# Substitutions in a minibinder against a Nocardiaceae helix-turn-helix regulator

The target is a helix-turn-helix transcriptional regulator from Nocardiaceae, or possibly one domain of it.

Target sequence: MSRPVRSAVQYLERNAGTRPTLTGAAAEAHLSPSRLTHLFTQEVGIPFRRYGLWVRLRAVAEHVAAGSDLTRAAVAAGFSDSAHLSRVFKRNFGLTPSALLGMTVDSDAWPTGGPTGADPA

Starting binder: PWSENYAEILERIAGYLSGIIPSPEAREQFLRMVRRMAEALAEAEEENEDEEDEDEDFLARLITIYIFLVKNGGISLEAVISAFKLVLLQ

The predicted pose of the binder on its target:
């Protein structure tokens, strides 16, 4: 793996919770965004965007495993403010947010055998 | 060139994970949830949204699947994350 691509992988892993960008990774690698995208796919075998999504998702998993609630886990994936988070979850929770998931009945609710097993809403 | 859009990636995740969900009820609920998510992604593609919004929406749906399966699906955190890794990194 070339030095620029290694730099881009490290940039993504370092910045999972701070919304890593192609522009930021390219700047650190001293490449244009287009050149980095092409080289990354060639050497890593998957697109920069998709690897970035994986890294952010892994950060969420680590925070949930450590006992973080959904809000903290979402911040770990780079959702930077509550208005943005609410918009994204409203789009997704339009399907079946609280009854099916049991995860946002109360933002302070914990999975210690109490609130999620009770009356979720 | 991409062989898959986000709705197709969700369907692959659903196929893999549904096979390892122990509870038939949780499996059915999971498949129903993913089907609705795939429909919503298809509708969003017609709305001419920014690529960043598509990424954020897709990530939020993966987070939702992850939390549902850990809390209700009877499978471990590690199994869900391994499935996401397998699908996303192929």
């Amino acid at each position: 793996m070339s030095r620029p691509v290694r730099s881009a992988v490290q940039y993504l892993e370092r910045n999972a919770g701070t919304r890593p960008t192609l522009t930021g990774a390219a700047a650190e690698a001293h490449l244009s965004p287009s050149r980095l995208t092409h080289l990354f796919t060639q050497e890593v075998g998957i697109p920069f965007r998709r690897y970035g999504l994986w890294v952010r998702l892994r950060a969420v998993a680590e925070h949930v495993a450590a006992g973080s609630d959904l809000t903290r886990a979402a911040v770990a994936a780079g959702f930077s403010d509550s208005a943005h988070l609410s918009r994204v979850f409203k789009r997704n929770f339009g399907l079946t947010p609280s009854a099916l998931l049991g995860m946002t009945v109360d933002s302070d609710a914990w999975p210690t055998g109490g609130p999620t097993g009770a009356d979720p809403a | 060139p991409w062989s898959e859009n986000y709705a197709e990636i969700l369907e692959r995740i659903a196929g893999y994970l549904s096979g390892i969900i122990p509870s038939p009820e949780a499996r059915e609920q999971f498949l129903r949830m993913v089907r609705r998510m795939a429909e919503a992604l298809a509708e969003a593609e017609e709305e001419n949204e920014d690529e960043e919004d598509e990424d954020e929406d897709f990530l939020a749906r993966l987070i939702t699947i992850y939390i549902f399966l850990v809390k209700n699906g009877g499978i471990s955190l590690e199994a869900v994350i391994s499935a996401f890794k397998l699908v996303l990194l192929q």

All structures and effects on binding described here are computed by a model, not measured.

## Trial 1: Y6M + G73P

Y6, in the binder's first helix, hydrogen-bonds to target R49 and rests against L53, while loop residue G73 has no stable contact. The pair is predicted to improve binding and becomes the current lead.

Neither new residue holds the target steadily. The binder shifts, bringing its W2 onto target L53 and its Y66 onto L57. Proline may stiffen the loop, but the substitutions cannot be credited separately.

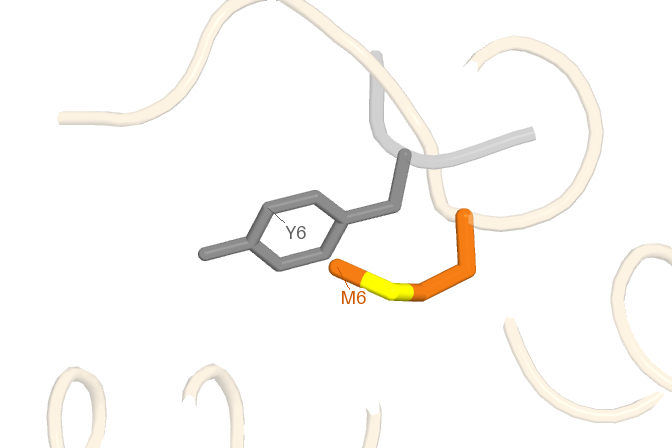
Y6M, with the old binder overlaid on the new pose, the old side chain gray and the new orange; target residues, blue in close-ups, are too distant to appear. Throughout, dashed lines are the polar contacts of just the one model drawn; some don't hold up in repeat predictions, and the text doesn't count them.

## Trial 2: A44M + L88F

Binder A44, in helix 2, meets target N92, and L88, in helix 4, grazes R50, W54 and L57. By the model, the variant is much less likely to bind than the current lead.

It has no reliable placement on the target. Both side chains grow, so crowding is a possible cause.

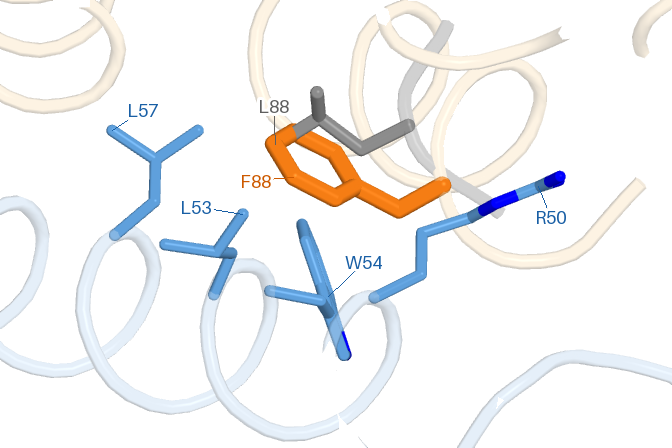
L88F beside target R50, L53, W54 and L57.

## Trial 3: I81L + Q90E

In helix 4, binder I81 lies against target W54 and A61; the terminal Q90 brushes I46. These substitutions are predicted to impair binding.

L81 keeps the same partners and E90 lightly reaches target R50, but the binder moves and its Y66 leaves L57. Leucine's different branching may alter how the helix sits, though the contacts give no clear explanation.

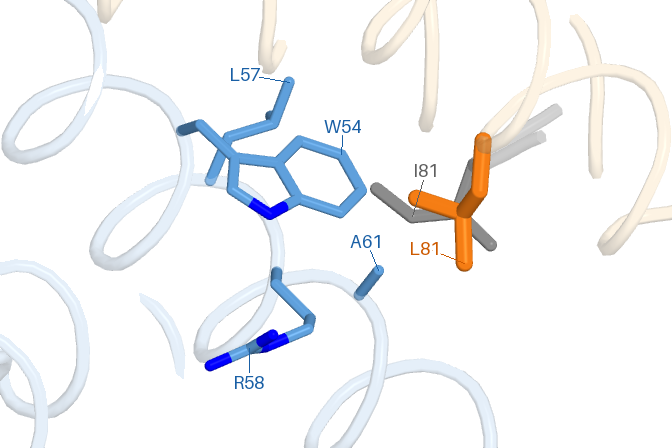
I81L with target W54, L57, R58 and A61.

## Trial 4: I63M + K71S

Both positions are in binder helix 3, where I63 nestles against target V60, F79 and L85, and K71 skims M103 and T104. The model predicts greatly impaired binding.

No dependable complex emerges. Flexible methionine may fill the hydrophobic patch less well than branched isoleucine, although shortening K71 could also contribute.

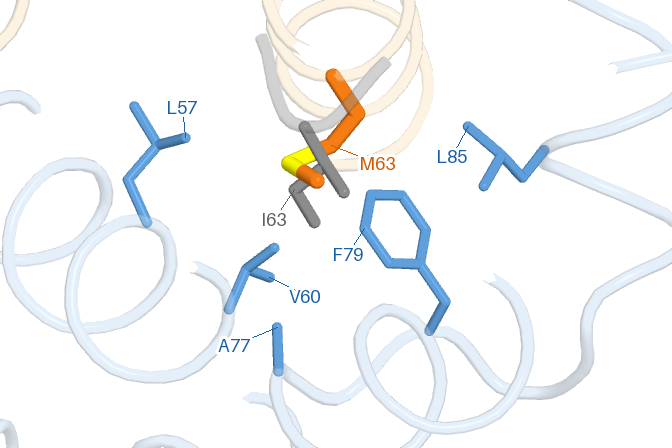
I63M among target L57, V60, F79 and L85.

## Trial 5: R61K + Y66E

Binder R61 hydrogen-bonds to target N92, and Y66, further along helix 3, covers L57, A61 and V64. With both replaced, binding is far less likely, by the model.

The variant's position is uncertain. Glutamate puts a charge where a ring covered nonpolar side chains, which is probably costly, and lysine may not reproduce arginine's hydrogen bond.

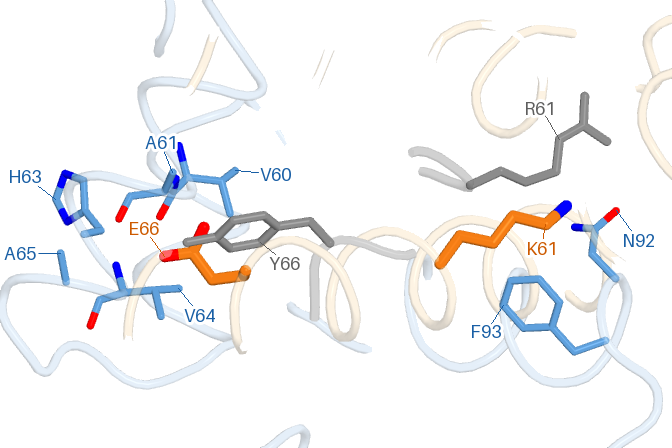
Y66E + R61K overlaid on the earlier design's pose, with target A61, V64, N92 and F93.

## Trial 6: T64K + Q90E

T64, in binder helix 3, sits against target F89 and F93, while Q90 only grazes I46. Predicted binding is severely impaired.

In a shifted pose, K64 retains F93 but loses F89, and E90 has no lasting contact. Q90E also appears in the milder loss of trial 3, so suspicion falls on the long, charged lysine beside aromatic rings, without proof.

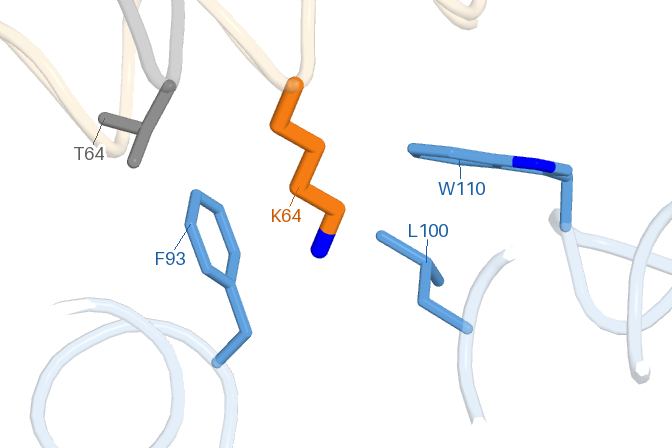
T64K, with the old binder overlaid on the new pose, near target F93, L100 and W110.

## Trial 7: E56R + F84Y

Binder E56, in helix 3, forms salt bridges with target R19 and R56, and F84, in helix 4, leans on L57. This variant is less likely to bind, by the model.

The new arginine reaches target F79 but brings positive charge close to R19, and the binder shifts. Y84 still meets L57. Trading salt bridges for repulsion is a plausible cause, though tyrosine's added hydroxyl is not tested alone.

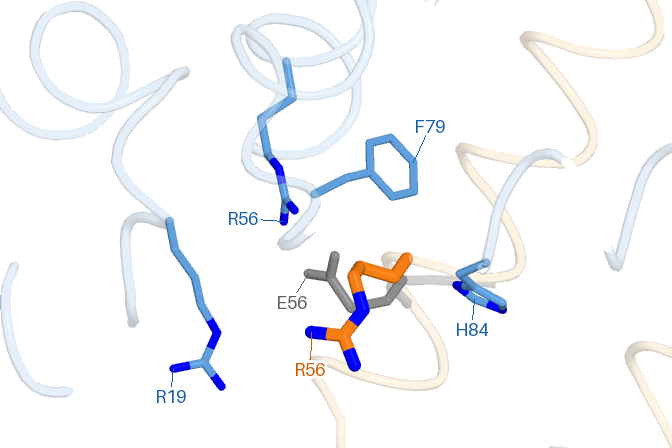
E56R facing target R19, R56, F79 and H84.

## Trial 8: R61Q + Y66K

The binder again gives up R61, which bonds to target N92, and Y66, which spans L57, A61 and V64. The change is predicted to impair binding sharply.

The binder repositions, leaving Q61 without a steady partner and K66 touching only target V64. Together with trial 5, this suggests that neither charge suits position 66, but R61 changes in both trials.

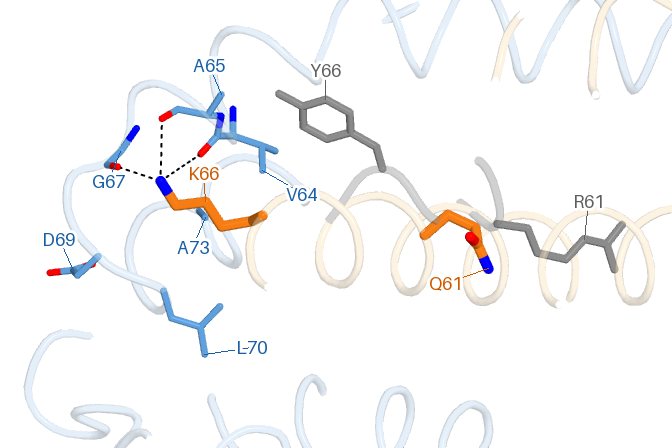
Y66K + R61Q, with the old binder overlaid on the new pose, near target V64, A65 and L70.

## Trial 9: A44E + K71F

Binder A44 contacts target N92, and K71 lies at the fringe of M103 and T104. The model rates the pair less likely to bind than the current lead.

E44 gains a salt bridge to target R91, and F71 settles against L100, L101 and T104. However, the pose changes, separating binder Y66 from L57 and binder L77 from A65. The new contacts may come at the expense of central hydrophobic ones.

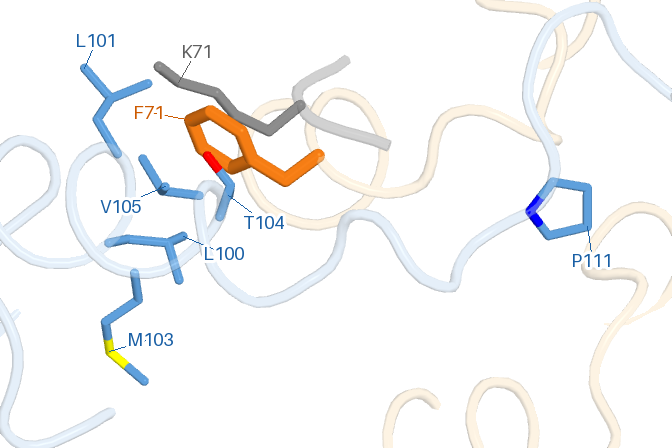
K71F beside target L100, L101, M103 and T104.

## Trial 10: R61S + K71E

These substitutions replace binder R61, hydrogen-bonded to target N92, and K71, loosely touching M103 and T104. Binding is predicted to be impaired.

S61 just reaches target V88, and E71 lies against L100 and L101. As the binder shifts, its D57 loses a salt bridge to target R91. The missing polar links and a carboxylate beside leucines could each contribute.

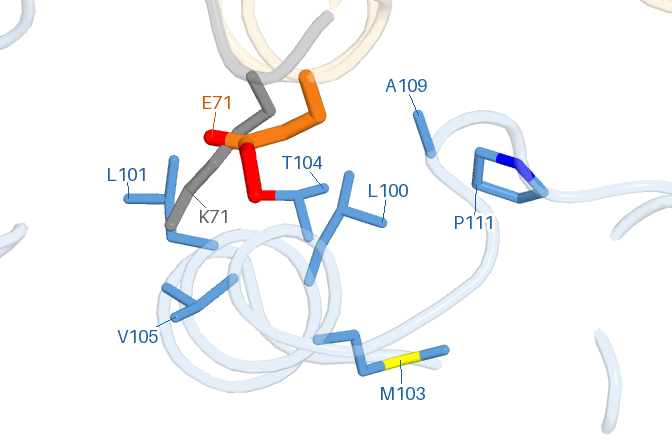
K71E beside target L100, L101, M103 and T104.

## Trial 11: L59M + L89V

In helix 3, binder L59 is surrounded by target L53, R56, L57 and F79; in helix 4, L89 meets I46 and W54. The variant is far less likely to bind, by the model.

No trustworthy binding arrangement is found. Both substitutions stay hydrophobic, which suggests that shape or reach matters at one or both sites.

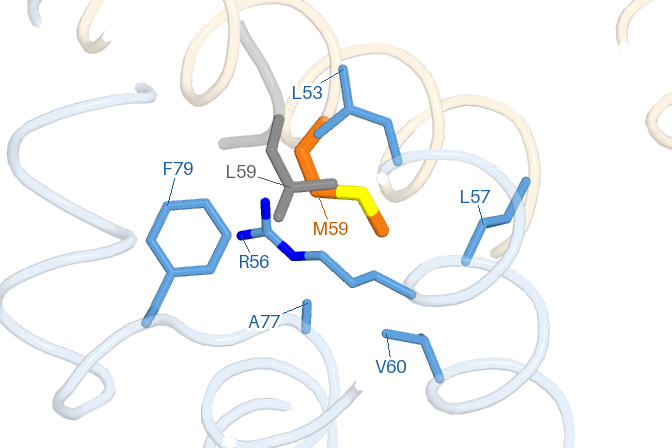
L59M among target L53, R56, L57 and F79.

## Trial 12: I67L + F68Y

These neighbors lie in binder helix 3, with I67 against target L70 and W110, and F68 against M103. The pair is predicted to improve binding and is carried forward as the current lead.

L67 makes only light contacts, with target V64, L70, F89 and L101, while Y68 rests against F89 and F93. Binder T64 gains contact with V88 and a hydrogen bond to N92. Better aromatic packing and this bond may outweigh binder R61's new proximity to the like-charged target R91, though neither substitution is isolated.

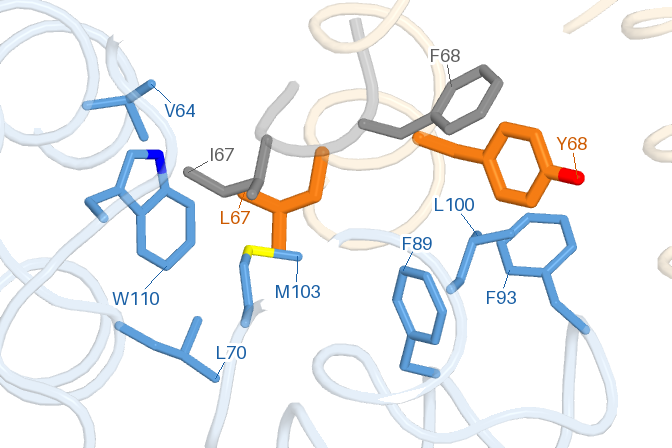
F68Y + I67L with target V64, L70, F89 and F93.

## Trial 13: I63F + F84M

Binder I63 occupies the patch formed by target V60, F79 and L85, and F84 contacts L57. Against the current lead, the model predicts heavily impaired binding.

M84 keeps target L57, but F63 touches V60 and V64, losing F79 and L85 as the binder moves. As with methionine in trial 4, a different hydrophobic shape may fit this patch poorly.

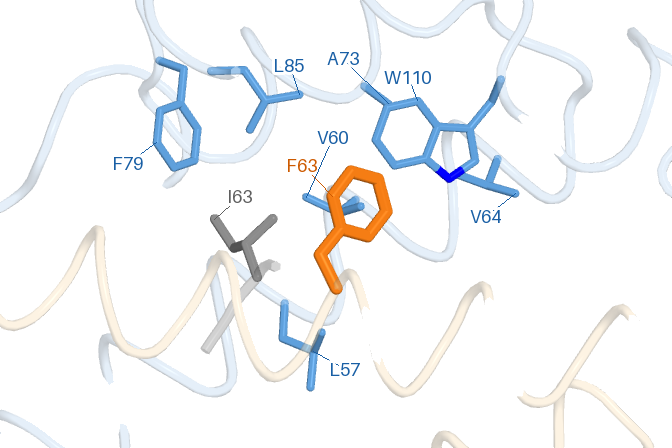
I63F with target V60, V64, F79 and L85.

## Trial 14: A40L + E56W

A40, in binder helix 2, brushes target N92 and F93, while E56 pairs with target R19 and R56. By the model, the resulting design is much less likely to bind.

The model cannot place it with confidence. Tryptophan cannot form glutamate's salt bridges, and either enlarged side chain could crowd the interface.

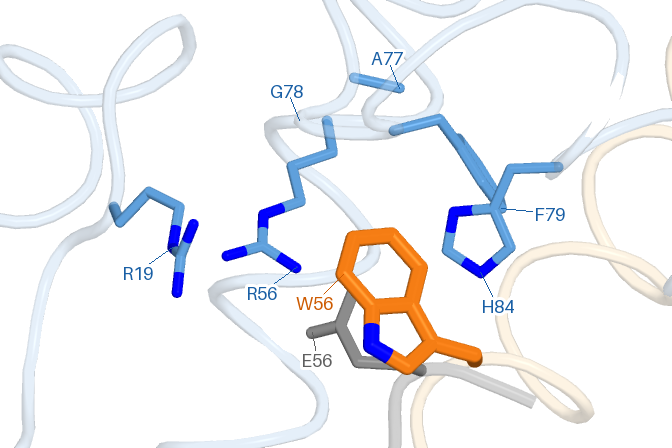
E56W near target R19, R56, F79 and H84.

## Trial 15: L41Y + E56V

L41, in binder helix 2, lies against target N92 and F93, and E56 bridges target R19 and R56. Together the substitutions are predicted to impair binding greatly.

Y41 has no stable contact, and V56 meets only target F79. In the altered pose, binder D57 and T64 lose their bonds to target R91 and N92. Every replacement of E56 removes its acid, a likely shared cost. Charge cannot explain everything, since the variant with arginine loses less.

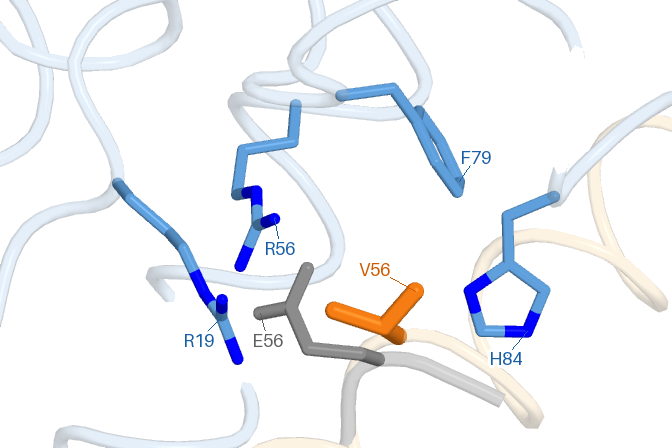
E56V near target R19, R56, F79 and H84.

## Trial 16: W2F + L41F

Near the binder's N-terminus, W2 contacts target R50 and L53, while L41 meets N92 and F93. The model finds this variant less likely to bind.

F2 keeps its partners and adds target R49, but F41 retains only F93. Binder T64 loses V88 and its bond to N92, and Y68 leaves F93. A ring at position 41 may disturb this cluster, consistent with trial 15.

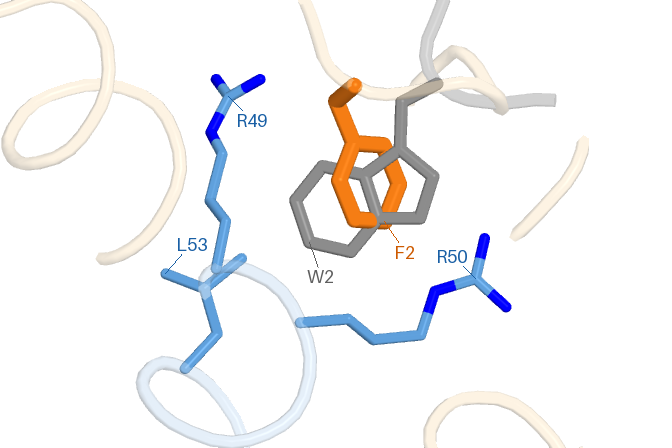
W2F beside target R49, R50 and L53.

## The final design and what the target wants

The best design carries Y6M + G73P + I67L + F68Y. It has a confidently modelled interface and is far more likely to bind than the start, by the model.

Final binder: PWSENMAEILERIAGYLSGIIPSPEAREQFLRMVRRMAEALAEAEEENEDEEDEDEDFLARLITIYLYLVKNPGISLEAVISAFKLVLLQ

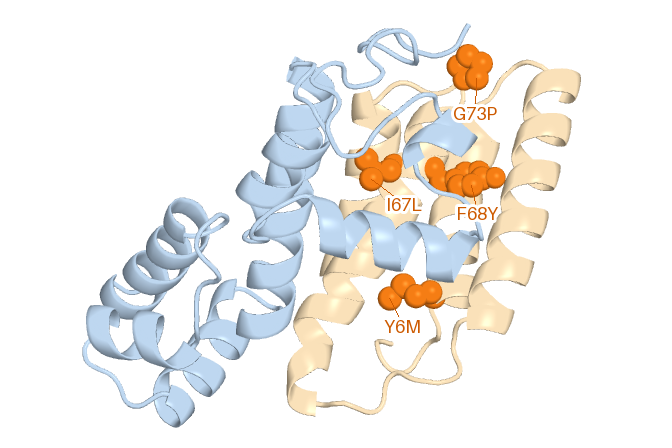
The final complex, with the target pale blue, the binder pale orange and side chains that differ from the start as orange spheres.

The predictions favor a closely fitted hydrophobic face on binder helix 3, although paired substitutions make each position's preference an inference. The face uses L59 against target L53, L57 and F79, branched I63 against V60, F79 and L85, and aromatic Y66 over L57, A61 and V64. Small, polar T64 bonds to target N92, while Y68, favored together with L67, meets F89 and F93. Binder L41 supports that region, and helix 4 covers target W54 and L57 with I81, F84 and L89.

Around this core, the model favors keeping the binder's acids: D55 for target R49, E56 for R19 and R56, and D57 for R91. Binder R61 and K71, the latter now bonded to the backbone of target L101, are also worth retaining, since every variant replacing either is predicted to impair binding.

The predictions argue against removing the acid at binder position 56, placing charges at 64 or 66, putting rings at 41, and reshaping 59 or 63, even with another hydrophobic residue.